Client: The target is cytochrome c from Nitrosococcus.

Target sequence: MNKFTLTSSRIFAIAMLSVVATHPLNAADPEEESKVKEFMQVKLSSSHDVLEGLVEEDFYKILGEAKRMLAMSHASEWYVMKTPKYKEYSTEFRDHLQELIGAAKDKNLDIAARSYSQLTVTCAKCHKHVREEQ

Starting minibinder: MSDDEAKRAELERLLDELKAAADDLRDAKARGASRDEIAEALRRFDEAFDAVDALIDSSDLELREIFVEQLVDEMDEINADLEEVGRRR

Consultant: Every structure and effect described here comes from computation, not from measurement.

Client: The first step is D76W. What happens?

Consultant: Predicted affinity falls. The binder's Asp76, on helix 3, forms a salt bridge with the target's Arg68. Tryptophan still lies against that arginine but cannot pair with its charge, which probably explains the loss. The binder's Glu83 also ends up near the like-charged Glu65 of the target.

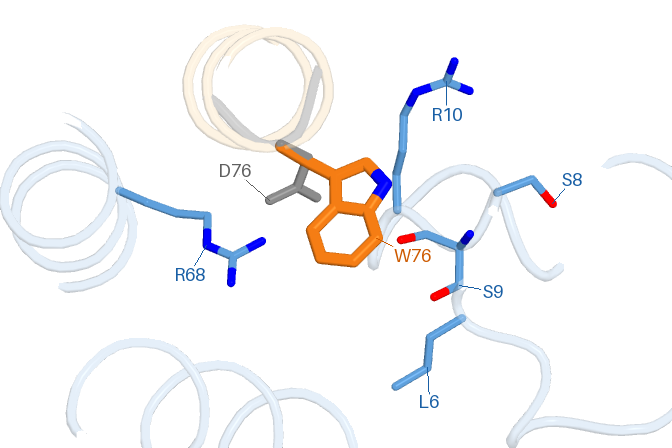
D76W with the target's Arg68, showing the old side chain in gray, the new one in orange and target residues in blue. The close-ups each come from a single predicted structure, whose polar contacts are dashed; some don't hold up in repeat predictions, and the text doesn't count them.

Client: What about D53Y together with V72A?

Consultant: That variant is a far poorer predicted binder. In the running best, Asp53 on helix 2 touches the target's Leu70 and hydrogen-bonds to its His74, while Valine 72 on helix 3 rests against the target's Ala71 and Met72. The variant cannot be placed reliably, so I can't say whether the added bulk or the shortened side chain matters more.

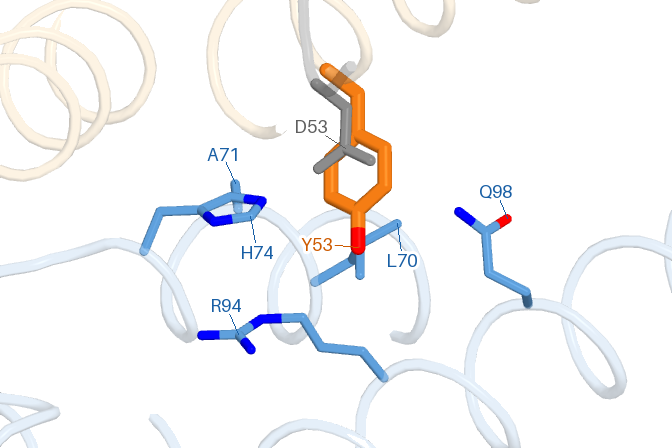
D53Y overlaid on the earlier pose, near the target's Leu70, Ala71 and His74.

Client: And D46N alone?

Consultant: Computed binding drops sharply. The binder's Asp46, on helix 2, makes salt bridges with the target's Lys67 and Lys105. Asparagine is nearly the same size but neutral, and with it no dependable binding arrangement emerges. That suggests the negative charge itself matters here.

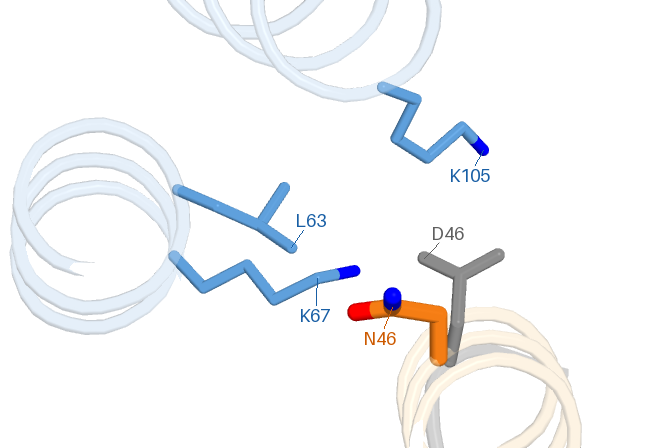
D46N overlaid on the earlier pose, with the target's Lys67 and Lys105.

Client: How does V72G fare?

Consultant: It is predicted to bind much worse. The binder loses the valine's nonpolar contact with the target's Ala71 and Met72 and docks differently, with the glycine only grazing the target's Lys67. The valine probably helps seat helix 3, and glycine's flexibility may also weaken that helix.

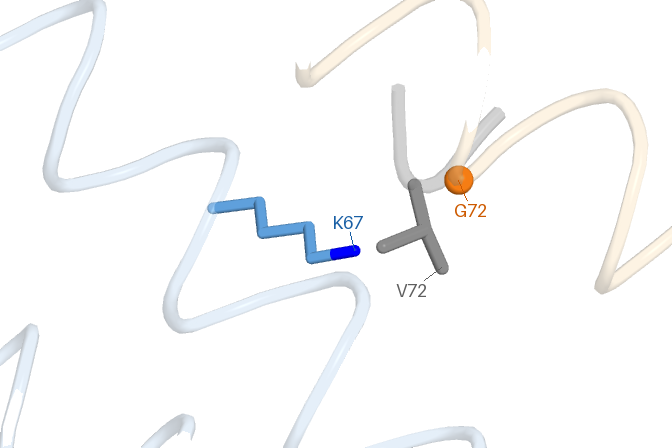
V72G and the target's Lys67, with the old binder superposed on the new pose.

Client: Next, D50G with D76L?

Consultant: The calculation strongly disfavors the pair. The binder's Asp50, on helix 2, has a salt bridge to the target's Lys67, whereas glycine keeps no lasting contact. Leu76 still touches the target's Arg68, but without pairing charges. Losing salt bridges on both helices is a plausible cause, though the mutations' shares can't be separated.

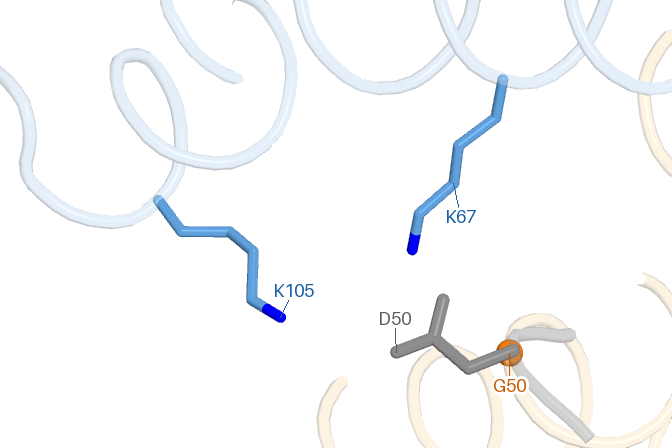
D50G beside the target's Lys67 and Lys105.

Client: What do D46E and F49E do together?

Consultant: Computed binding goes down. The binder's Phe49, on helix 2, normally lies against the target's Lys67 and Leu70. In a different pose, Glu49 takes over the salt bridges to the target's Lys67 and Lys105 but loses Leu70, while Glu46 has no stable partner. Pairing with those lysines is apparently not enough to replace the original arrangement.

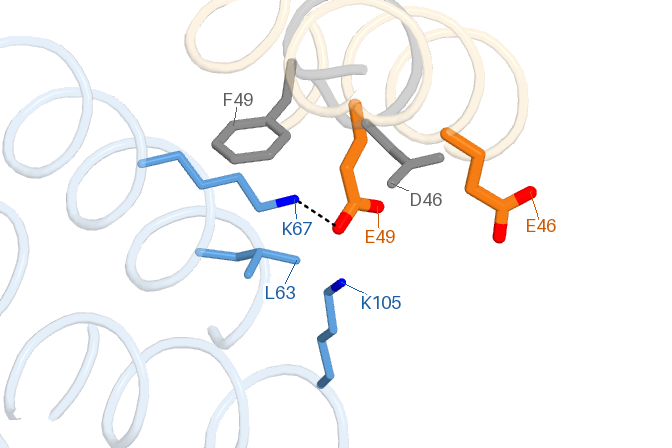
F49E and D46E near the target's Lys67 and Lys105, with the old binder superposed on the new pose.

Client: And F49Q combined with E65Q?

Consultant: Predicted affinity falls steeply. The binder gives up the aromatic ring at 49 and the charge of Glu65, a helix 3 residue that hydrogen-bonds to the target's Ser76. No trustworthy pose results. Polar glutamine may be a poor neighbor for the target's Leu70, but either mutation could be responsible.

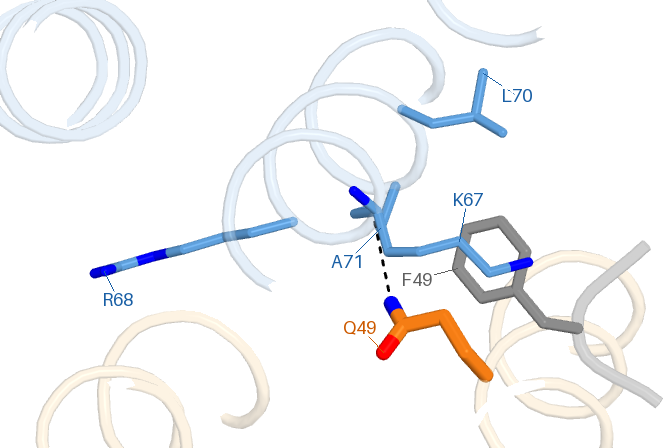
F49Q with the target's Lys67, Leu70 and Ala71.

Client: What about F49L with G86S?

Consultant: This is also a much poorer predicted binder. Leucine keeps binder position 49 hydrophobic but is smaller and lacks the flat ring. Serine replaces the binder's Gly86, which just brushes the target's Asp58 and Tyr60. The variant's placement is too uncertain to show which change does the harm.

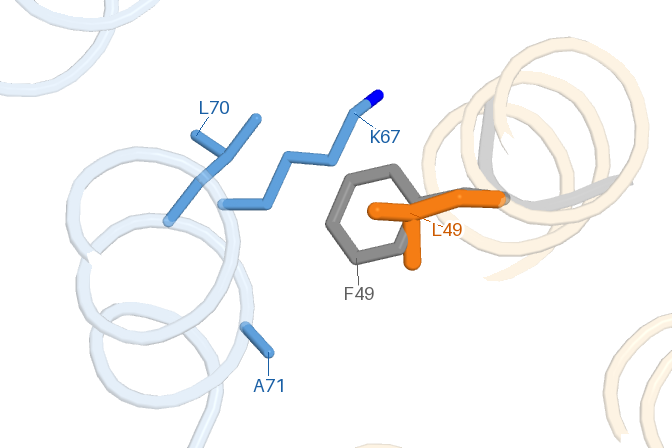
F49L overlaid on the earlier pose, with the target's Lys67, Leu70 and Ala71.

Client: What does the step E65D give?

Consultant: Predicted affinity stays about level, and the running best is unchanged. The binder's shorter Asp65 makes the same hydrogen bond to the target's Ser76 as the glutamate, so the exact reach seems unimportant.

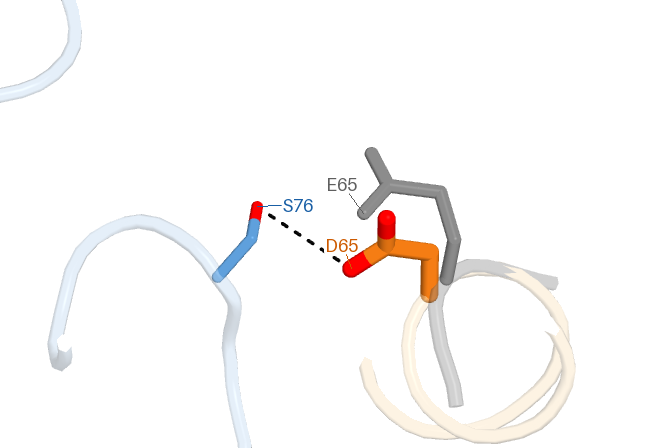
E65D and the target's Ser76.

Client: And G86Y?

Consultant: It is predicted to bind worse. The new tyrosine, near the end of helix 3, rests on the target's Tyr60, which glycine scarcely reaches. But the binder shifts, and its Leu82 and Val85 both lose their hold on that ring. The new contact seems to cost more than it supplies.

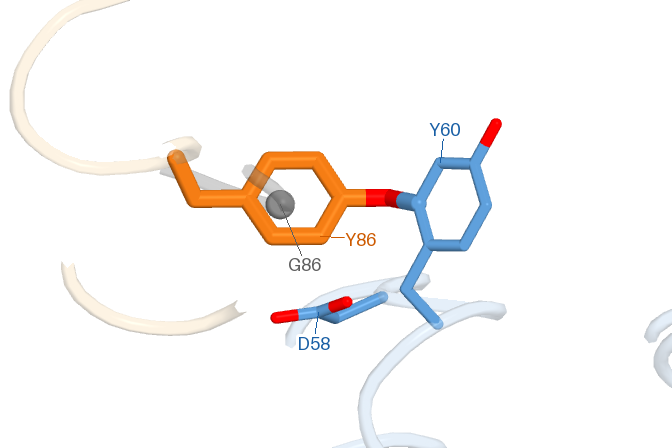
G86Y beside the target's Asp58 and Tyr60.

Client: How about D53R plus V85L?

Consultant: Computed binding goes down a long way. The binder docks differently: Arg53 leaves the target's Leu70 and His74 for a salt bridge with the target's Glu65, uncomfortably near its positive Lys61 and Arg68. The binder's Leu85 meets the target's Trp78 instead of Tyr60. Both original contact sites are lost, and neither mutation can be blamed alone.

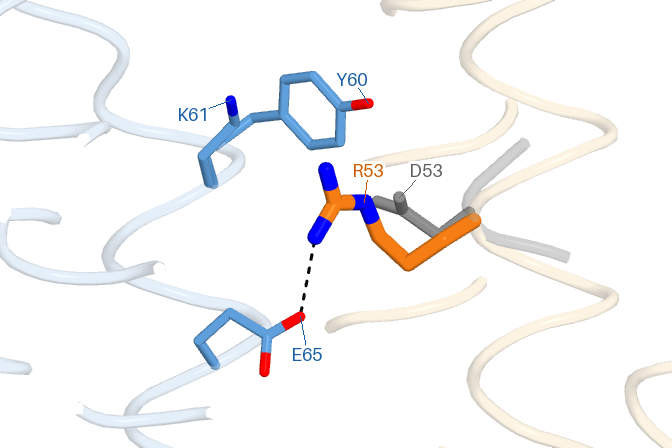
D53R with the target's Tyr60, Lys61 and Glu65, the old binder superposed on the new pose.

Client: What happens with F49P and R64D?

Consultant: They are heavily disfavored by the calculation. Proline removes the binder's ring from the target's Lys67 and Leu70 and is likely to distort helix 2. The other mutation reverses the charge of the binder's Arg64, which lightly touches the target's His74 and Tyr79. With no reliable pose, the cause stays uncertain.

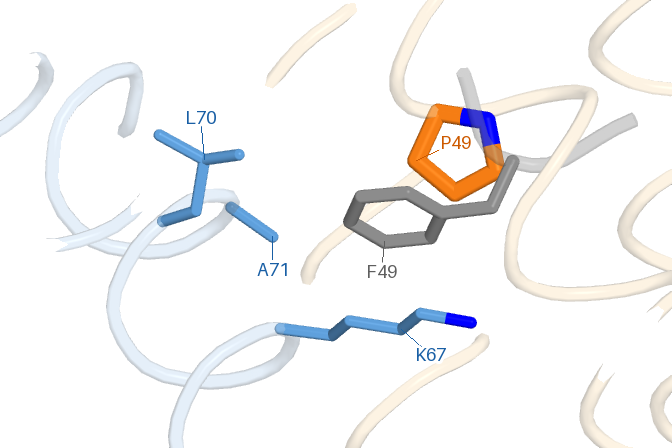
F49P near the target's Lys67, Leu70 and Ala71.

Client: And D53E by itself?

Consultant: It is predicted to bind about as well, so the running best stays. The binder's Glu53 keeps the contact with the target's Leu70 and the hydrogen bond to its His74, and also lies against that histidine. Either acid appears to serve here.

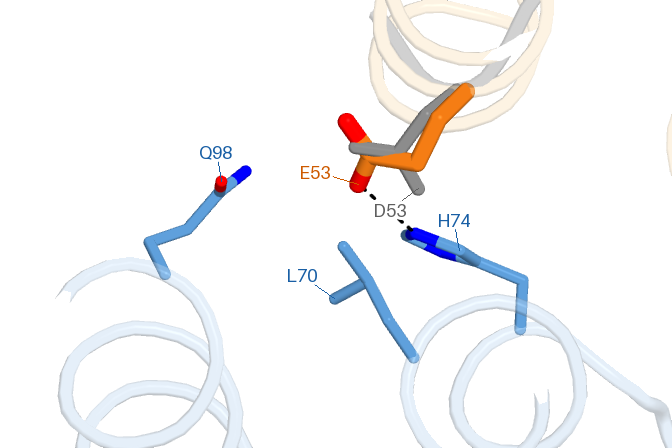
D53E with the target's Leu70, His74 and Gln98.

Client: What about D53G with D57Y?

Consultant: Predicted affinity takes a large fall. In the running best, the binder's Asp53 and Asp57 both meet the target's His74 from helix 2. The variant adopts another pose, in which neither replacement holds a consistent contact. The missing hydrogen bond, the bulky tyrosine or both could be the reason.

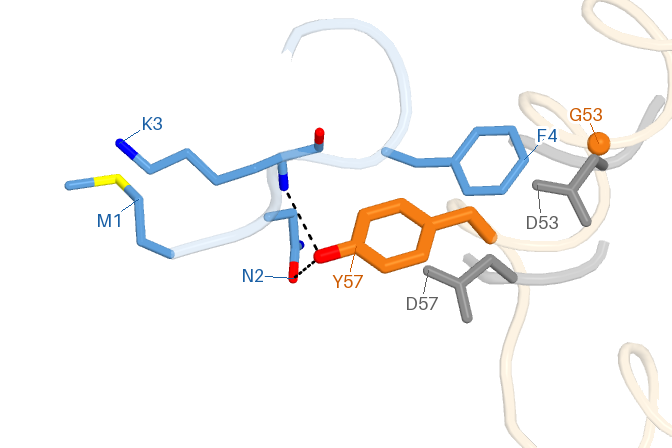
D53G and D57Y with the target's Met1 to Phe4, the old binder superposed on the new pose.

Client: How does L82R do?

Consultant: It makes a far poorer predicted binder. The binder's Leu82, on helix 3, sits against the target's Tyr60, and with arginine there the complex has no convincing arrangement. A long, charged side chain probably suits this nonpolar contact badly.

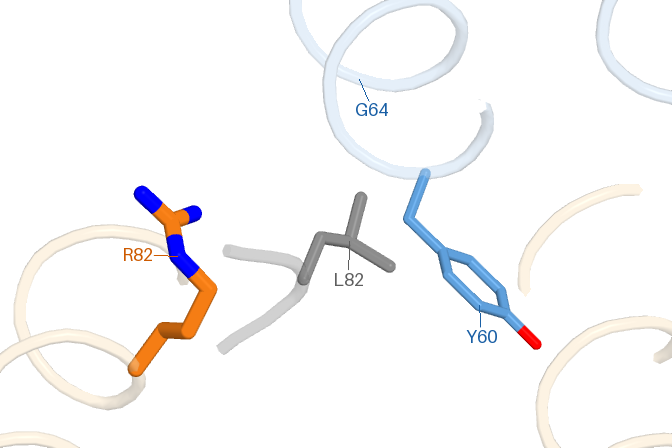
L82R overlaid on the earlier pose, with the target's Tyr60 and Gly64.

Client: And D57V together with V68G?

Consultant: Computed binding goes up, and this becomes the running best. Before, the binder's Asp57 lies against the target's His74, and its Val68 against His74 and Ala75. Both replacements make only glancing contact. The pose shifts, bringing the binder's Glu65 against the target's Tyr79, though its Glu83 nears the like-charged Glu65 of the target. Removing bulk may let helix 3 settle differently, but the contacts don't fully explain the gain, and neither mutation can take sole credit.

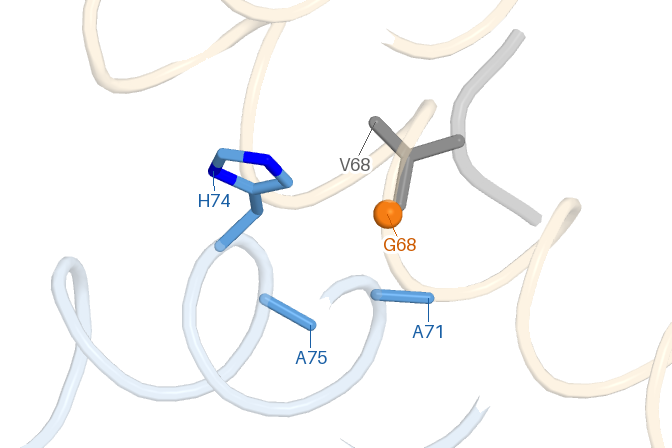
V68G beside the target's Ala71, His74 and Ala75.

Client: On that background, what does E69R do?

Consultant: The calculation disfavors it. The binder's Glu69, on helix 3, hardly touches the target's Ala75, whereas arginine forms a salt bridge with the target's Glu77. That looks like an advantage, so the contacts leave the decline unexplained.

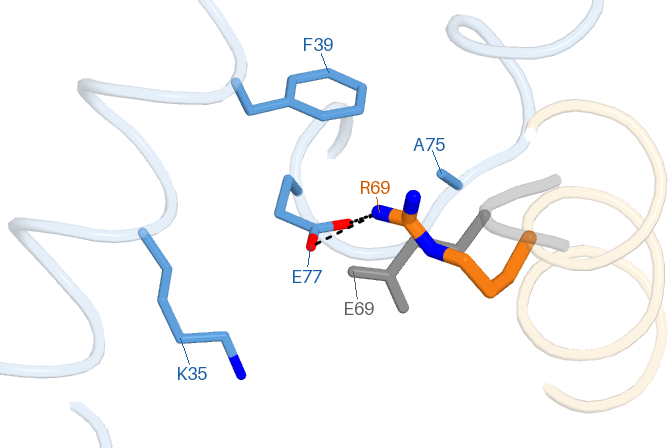
E69R with the target's Lys35, Phe39, Ala75 and Glu77.

Client: And E65A?

Consultant: Predicted affinity rises, so the mutation is kept. In the running best, the binder's Glu65 lies against the target's Ala75, Trp78 and Tyr79. Alanine retains the contacts with Ala75 and Trp78, and the binder's Glu69 now hydrogen-bonds to Tyr79. In this shifted pose, a small, helix-friendly side chain probably fits the largely nonpolar patch better than a charged one.

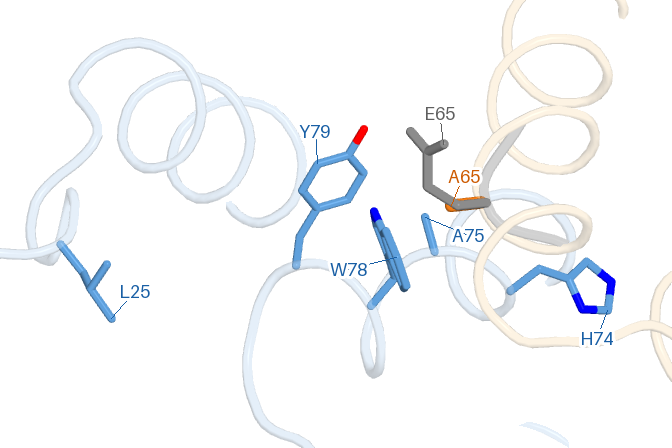
E65A among the target's Ala75, Trp78 and Tyr79.

Client: Which design comes out best overall?

Consultant: The one carrying D57V, V68G and E65A. It is a better predicted binder than the start, and its interface is modelled with confidence.

Final sequence: MSDDEAKRAELERLLDELKAAADDLRDAKARGASRDEIAEALRRFDEAFDAVDALIVSSDLELRAIFGEQLVDEMDEINADLEEVGRRR

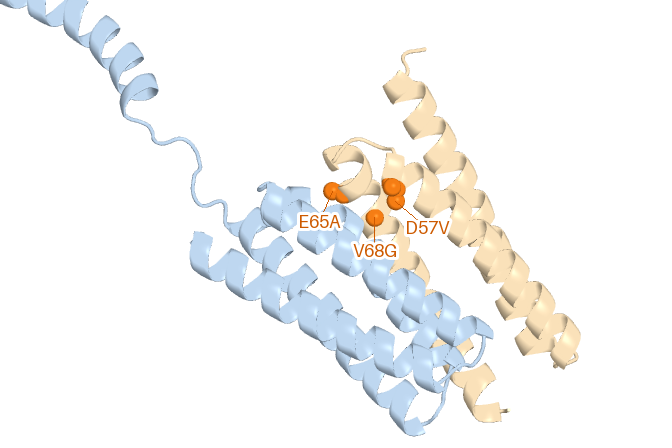
The final complex, with the target pale blue, the binder pale orange and side chains that differ from the start as orange spheres.

Client: So what does this target want from a binder?

Consultant: The predictions favor nonpolar contacts along the target's helical face, supported by acids opposite its basic residues. On binder helix 2, they favor Asp46 against the target's Lys67 and Lys105, and either acid at 53 for its His74. Phe49, against the target's Lys67 and Leu70, looks worth keeping, although it is only ever changed alongside another residue.

On helix 3, they favor Val72 against the target's Ala71 and Met72, Asp76 paired with its Arg68, and leucine over arginine at 82. In the final design, the binder's Leu42 and Val85 cover the target's Tyr60, while its Leu71 and Met75 line the middle of the interface.

Near the target's Ala75 and Trp78, small side chains are favored: alanine at binder position 65, and glycine at 68 when accompanied by Val57. The binder's Glu69 then reaches the target's Lys35, Phe39 and Tyr79, and its Arg64 pairs with the target's Glu77.

The predictions argue against removing the binder's charge at 46 or 76, stripping the side chain from 72, putting arginine at 69 or 82, and crowding 86 with tyrosine.